Designing a nanobody against an AlpA family regulator

The target was an AlpA family transcriptional regulator from Pseudomonadota, or possibly one domain of it.

Target sequence: MTRPSDFRFVRLAEVCRTAGLSRSQIYRLEAAGQFPKRVKLGQSASAWIESEVLQWCADRIAASREVAA

Starting nanobody: QLQLVESGGGLVQPGGSLRLSCEASGFTLSTAHSGWYRQAPGKQRELVAFIISSGSTLYADSVKGRFTISRDNAKNTVYLQMNSLRPEDTAIYYCATRVRTPGGKYAYDDYWGKGTPVTVSS

Residues were numbered sequentially along each chain, without an antibody scheme. All structures and outcomes were computed predictions, unconfirmed by experiment.

The target's site included hydrophobic Phe7, Phe9 and Ile49, a strand from Val39 to Gly42, and a loop from Gly33 to Arg38 near helical Glu52 and Trp56. The nanobody's second binding loop, CDR2, covered the two phenylalanines, its framework met the strand, and CDR3 lay along the target loop. Every mutation was made in the binder, on the best design so far, called the current lead.

The first design carried p.His33Asp/p.Leu58Phe. His33 had touched target Ile49 and hydrogen-bonded to Glu52, while Leu58 lay against target Phe7 and Phe9. The pair seemed to help predicted binding greatly and became the current lead. Phe58 kept both partners, and binder Thr57 gained a backbone hydrogen bond with target Phe7. Aromatic packing may have outweighed placing Asp33 near the like-charged target Glu52, but neither mutation was tested alone.

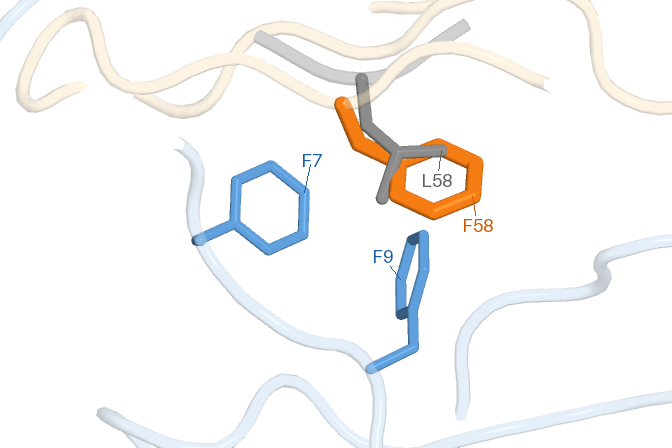
The p.Leu58Phe mutation, with the old side chain gray, the new one orange, and target Phe7 and Phe9 blue. Dashes in these pictures mark polar contacts in a single prediction; the text counts only contacts that most of the models share.

In p.Ser54Trp/p.Thr57Asn, Ser54 had lacked a steady partner, whereas Thr57 had hydrogen-bonded to target Asp6 and Phe7. Adding these was expected to make binding much weaker. Trp54 only grazed target Ser51, and Asn57 target Phe7, so the lost bonds were a plausible cause.

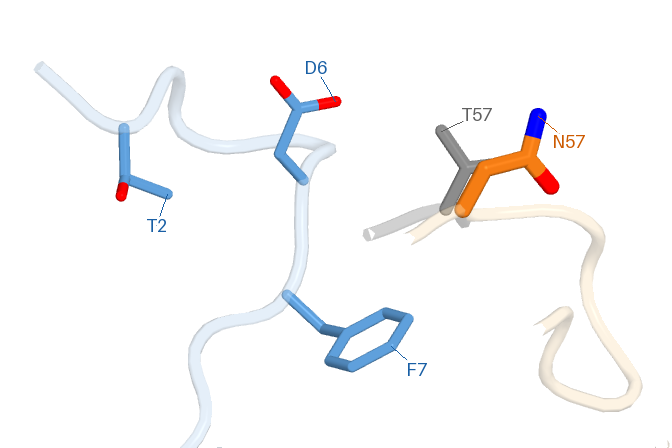
The p.Thr57Asn mutation beside target Thr2, Asp6 and Phe7.

Next came p.Thr101Asn/p.Tyr106Phe. Thr101 had no stable contact, and Tyr106 rested on target Gly33 through Pro36 and Trp56. Checked in silico, the design looked like a wash and was set aside. Asn101 stayed free and Phe106 kept all those partners but Gly33, suggesting that the hydroxyl mattered little.

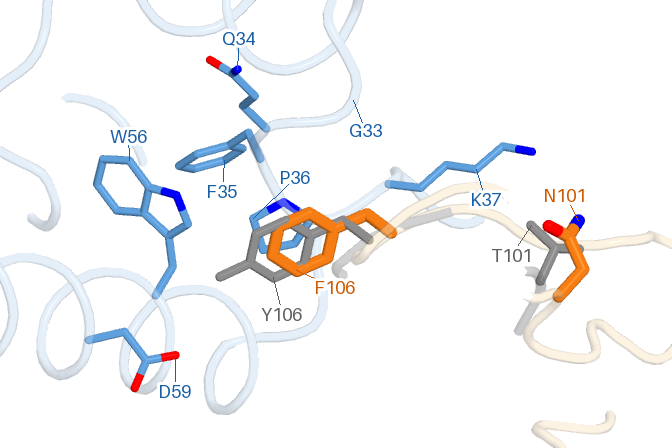
The p.Thr101Asn/p.Tyr106Phe mutations with target Gly33 through Lys37, Trp56 and Asp59.

The design p.Ser54Ile/p.Lys105Tyr replaced the unengaged serine and a lysine salt-bridged to target Asp59. With these introduced, the computed verdict was impairment. Neither new residue found a steady contact, so the missing bridge may have explained the cost.

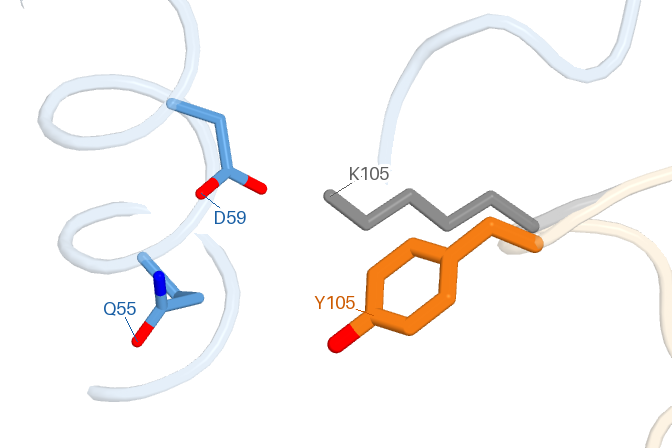
The p.Lys105Tyr mutation near target Gln55 and Asp59.

With p.Phe58Ser/p.Tyr106Gly, the changes fell on the rings facing target Phe7 and Phe9 and the target loop beside Trp56. They seemed to hurt predicted binding severely. No reliable placement emerged, perhaps because such small residues left both hydrophobic patches uncovered.

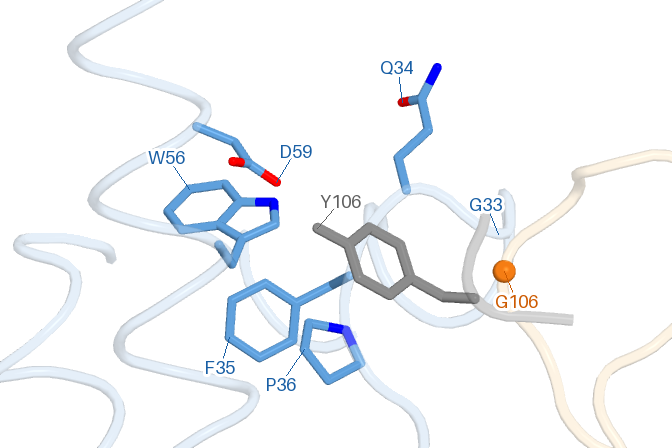
The p.Tyr106Gly mutation, laid onto the earlier pose, with target Gly33 through Pro36 and Trp56.

In p.Phe58Leu/p.Arg98Met, Phe58 had met the target phenylalanines, while Arg98 had hydrogen-bonded to the target Lys37 backbone and salt-bridged to Glu52. Binding was expected to be far weaker. The complex could not be modelled confidently, but methionine lacked the chemistry for either of arginine's interactions.

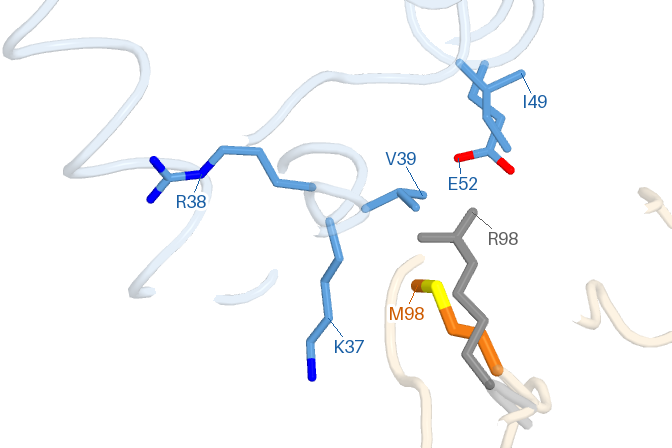
The p.Arg98Met mutation with target Lys37, Val39 and Glu52.

The design p.Ser56Ile/p.Arg98Tyr altered that same arginine and a serine touching target Phe7. In silico, it looked like a major downgrade. The pose was again uncertain, with loss of the positive charge one possible reason.

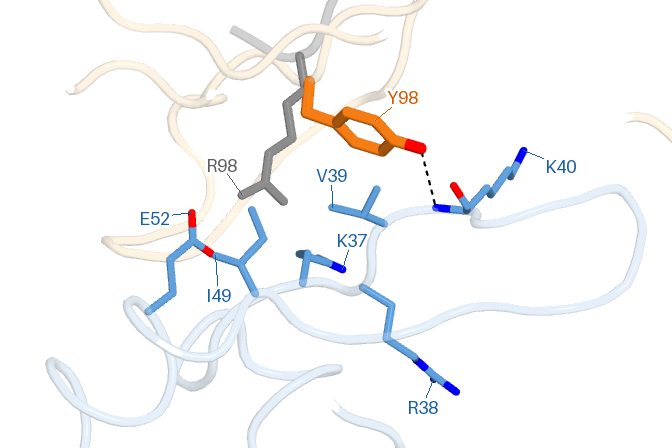
The p.Arg98Tyr mutation with target Lys37 through Lys40 and Glu52.

In p.Gly55Tyr/p.Arg98His, a glycine without steady contacts changed along with the arginine holding target Lys37 and Glu52. The predicted verdict was severe impairment. Tyr55 found no partner and His98 only brushed target Val39. Histidine, short and mostly neutral, probably could not replace the salt bridge.

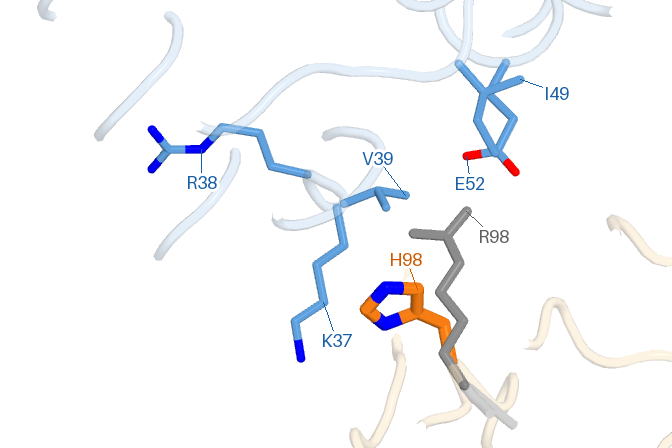
The p.Arg98His mutation beside target Lys37, Val39 and Glu52.

Next, p.Phe58Trp/p.Tyr106Phe changed the rings against target Phe7 and Phe9 and against the target loop and Trp56. This seemed to help predicted binding, and the design became the current lead. Trp58 kept both partners, and Phe106 lost only target Gly33. Because p.Tyr106Phe had appeared in a neutral design, the broader tryptophan ring was the likelier contributor, though it was never isolated.

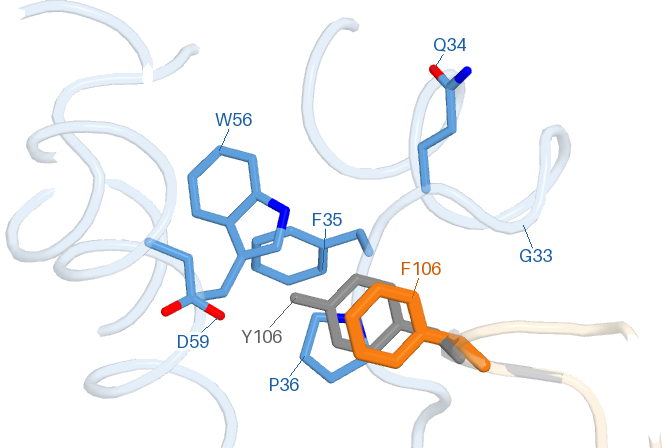
The p.Tyr106Phe mutation with target Gly33 through Pro36, Trp56 and Asp59.

Both residues replaced in p.Ile52Leu/p.Ser56Leu had touched target Phe7, and Ser56 had also bonded to the target Ser5 backbone. Binding was expected to be about the same, and the current lead stayed. Both leucines met target Phe7, Leu56 also reached Asp6, and binder Thr57 gained a backbone bond with that aspartate, perhaps offsetting the lost serine bond.

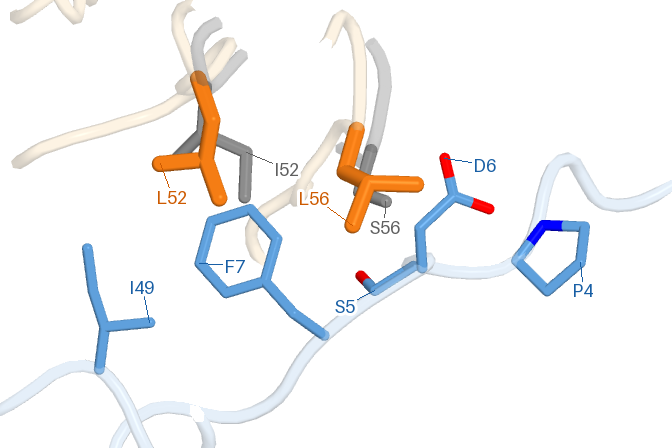
The p.Ile52Leu/p.Ser56Leu mutations with target Pro4 through Phe7 and Ile49.

The design p.Trp58Tyr/p.Arg98Val changed the ring on the target phenylalanines and the link to target Lys37 and Glu52. Checked computationally, it looked like a steep downgrade. Tyr58 retained its partners and binder Arg45 gained a backbone bond with target Gln43, but Val98 scarcely reached target Lys37. The arginine's absence was again a likely factor.

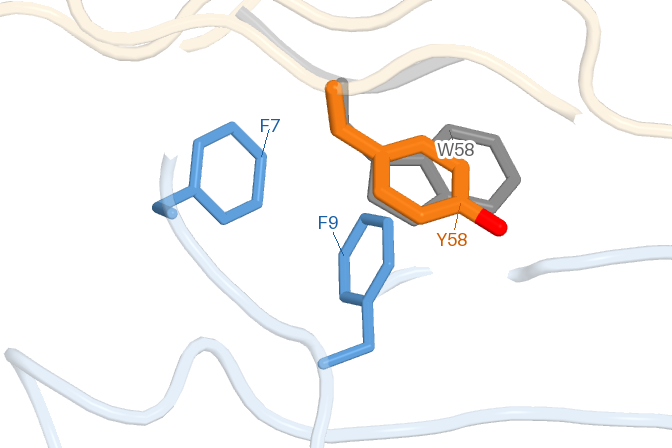
The p.Trp58Tyr mutation beside target Phe7 and Phe9.

In p.Gly55Ile/p.Phe106Ile, Gly55 had grazed target Pro4, and Phe106 had covered target Gln34 through Pro36 and Trp56. The computed verdict was strong impairment. Ile55 merely brushed target Asp6, Ile106 skimmed the loop, and binder Tyr108 lost target Lys37. Either looser CDR3 packing or the loss of glycine's flexibility could have been responsible.

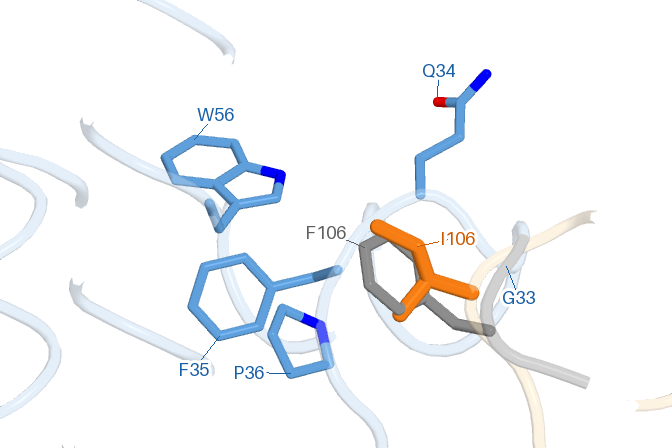
The p.Phe106Ile mutation with target Gly33 through Pro36 and Trp56.

With p.Trp58Lys/p.Phe106Tyr, the residues covering the two hydrophobic patches changed again. This seemed to hurt predicted binding badly. Tyr106 kept its packing and added a hydrogen bond to target Asp59. Lys58 still touched target Phe7 and Phe9, but binder Thr57 lost its backbone bond with Phe7. A flexible, charged side chain probably suited that patch poorly.

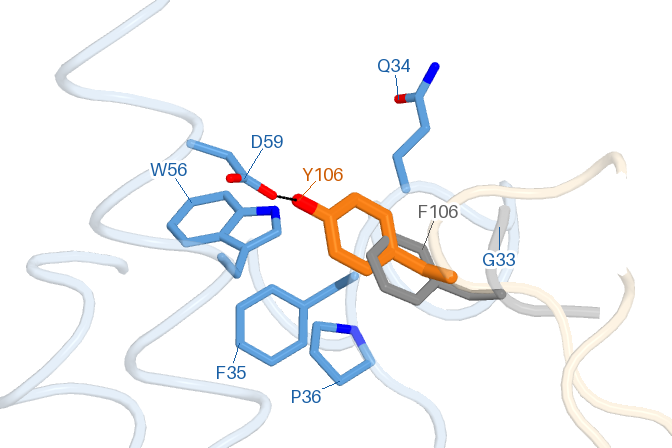
The p.Phe106Tyr mutation with target Gly33 through Pro36, Trp56 and Asp59.

In p.Ile52Val/p.Thr57Ser, Ile52 had leaned on target Phe7, and Thr57 had bonded to target Asp6 and Phe7. The pair was expected to weaken binding greatly. Val52 still met Phe7, but Ser57 lost its bonds and the pose shifted. Despite new contacts with target Arg38, Ile49 and Glu52, the framework lost interactions with target Lys40, Leu41 and Gln43. The larger original side chains may have helped seat the whole binder.

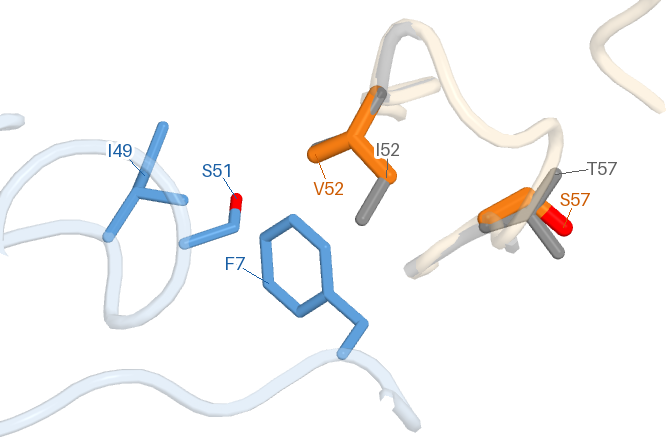
The p.Ile52Val/p.Thr57Ser mutations near target Phe7, Ile49 and Ser51, with the old binder laid onto the new pose.

The design p.Tyr59Phe/p.Arg98Lys replaced an unengaged tyrosine and the arginine joining target Lys37 and Glu52. In silico, it looked like a downgrade. The Phe59 backbone bonded to target Ser5 as binder Ser56 let go of it. Lys98 kept the Lys37 bond and touched target Val39 but made no salt bridge, suggesting that charge alone could not substitute for arginine's reach and shape.

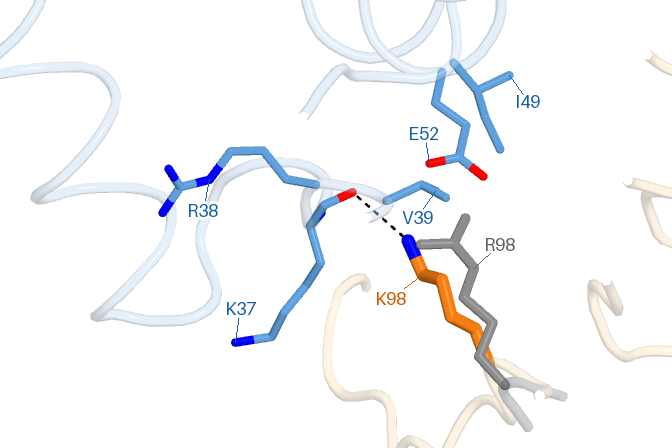
The p.Arg98Lys mutation with target Lys37, Val39 and Glu52.

In p.Phe106Met/p.Asp110Trp, Phe106 had lain on the target loop and Trp56, while Asp110 had no steady partner. The predicted verdict was improvement, making this the current lead. Met106 nestled against target Phe35, Pro36 and Trp56 and formed a backbone bond with Gly33, while Trp110 grazed target Val39. Binder Thr57 gained backbone bonding to target Asp6 and binder Tyr59 met target Arg3, although binder Ser56 lost its contacts. Better seating of both loops may have helped, but neither mutation could be credited alone.

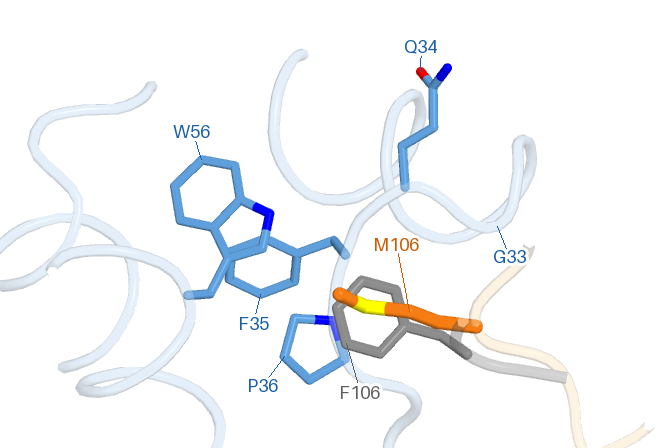
The p.Phe106Met mutation with target Gly33 through Pro36 and Trp56.

Next came p.Ile52Phe/p.Ala107Gly, where Ile52 had rested on target Phe7 and Ala107 had lightly touched target Lys37. The pair seemed to hurt predicted binding greatly. Without a dependable pose, contacts offered no explanation, though crowding at position 52 or a floppier CDR3 was possible.

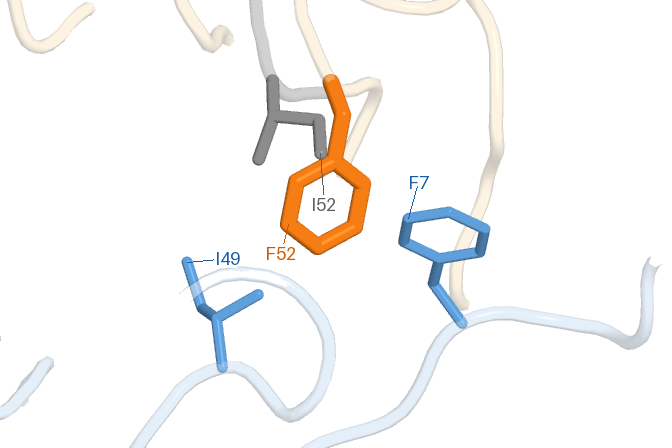
The p.Ile52Phe mutation beside target Phe7 and Ile49.

The design p.Ile52Ser/p.Tyr59Asn changed the same isoleucine and a tyrosine contacting target Arg3 and Ser5. Binding was expected to be much weaker. No trustworthy arrangement emerged, possibly because smaller polar residues supplied too little hydrophobic surface.

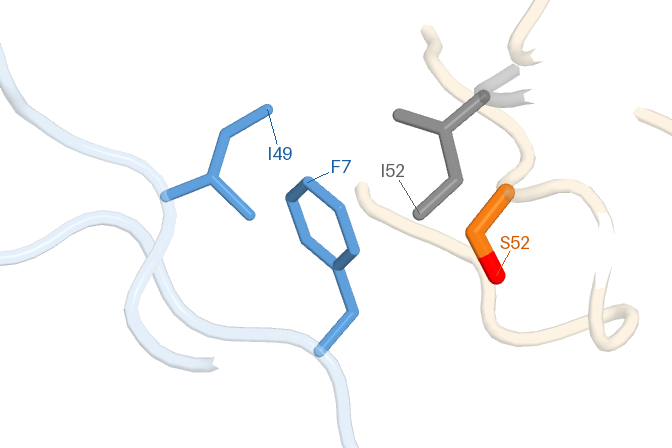
The p.Ile52Ser mutation beside target Phe7 and Ile49.

In p.Thr57Leu/p.Met106Ile, Thr57 had bonded to target Asp6 and Phe7, and Met106 had engaged the target loop and Trp56. Checked in silico, this looked like a wash and was not kept. Leu57 preserved the backbone bonds and reached target Arg3, while Ile106 held the loop but not Trp56. Binder Ser56 regained target Phe7, whereas binder Phe50 and Tyr59 lost target Phe9 and Arg3, respectively. Both positions apparently tolerated change when their backbone bonds survived.

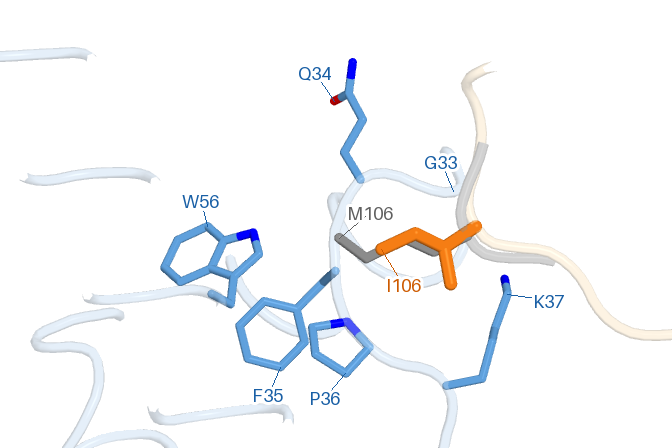
The p.Met106Ile mutation with target Gly33 through Lys37 and Trp56.

The best design overall carried p.His33Asp/p.Leu58Trp/p.Tyr106Met/p.Asp110Trp and was predicted to bind far better than the start.

Final sequence: QLQLVESGGGLVQPGGSLRLSCEASGFTLSTADSGWYRQAPGKQRELVAFIISSGSTWYADSVKGRFTISRDNAKNTVYLQMNSLRPEDTAIYYCATRVRTPGGKMAYDWYWGKGTPVTVSS

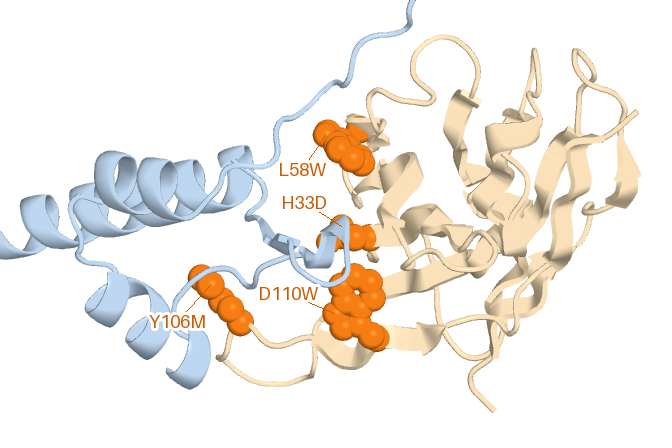
The final complex, with the target pale blue, the binder pale orange, and side chains differing from the start as orange spheres.

Because mutations came in pairs, the preferences at each position remained inferences. Against target Phe7 and Phe9, the predictions favored a large aromatic at binder position 58, supported by Phe50 and by isoleucine or leucine at 52. They favored backbone pairing of position 57 with target Asp6 and Phe7, which threonine and leucine both allowed, and framework Tyr37 and Leu47 seated along the target strand. In CDR3, they favored arginine at 98 to join target Lys37 and Glu52, and methionine or an aromatic at 106 against target Phe35, Pro36 and Trp56, with isoleucine tolerated in only one setting. The changes they argued against were replacing Arg98, putting a small or charged residue at 58, shrinking Ile52 or making it aromatic, and stripping position 106 to glycine.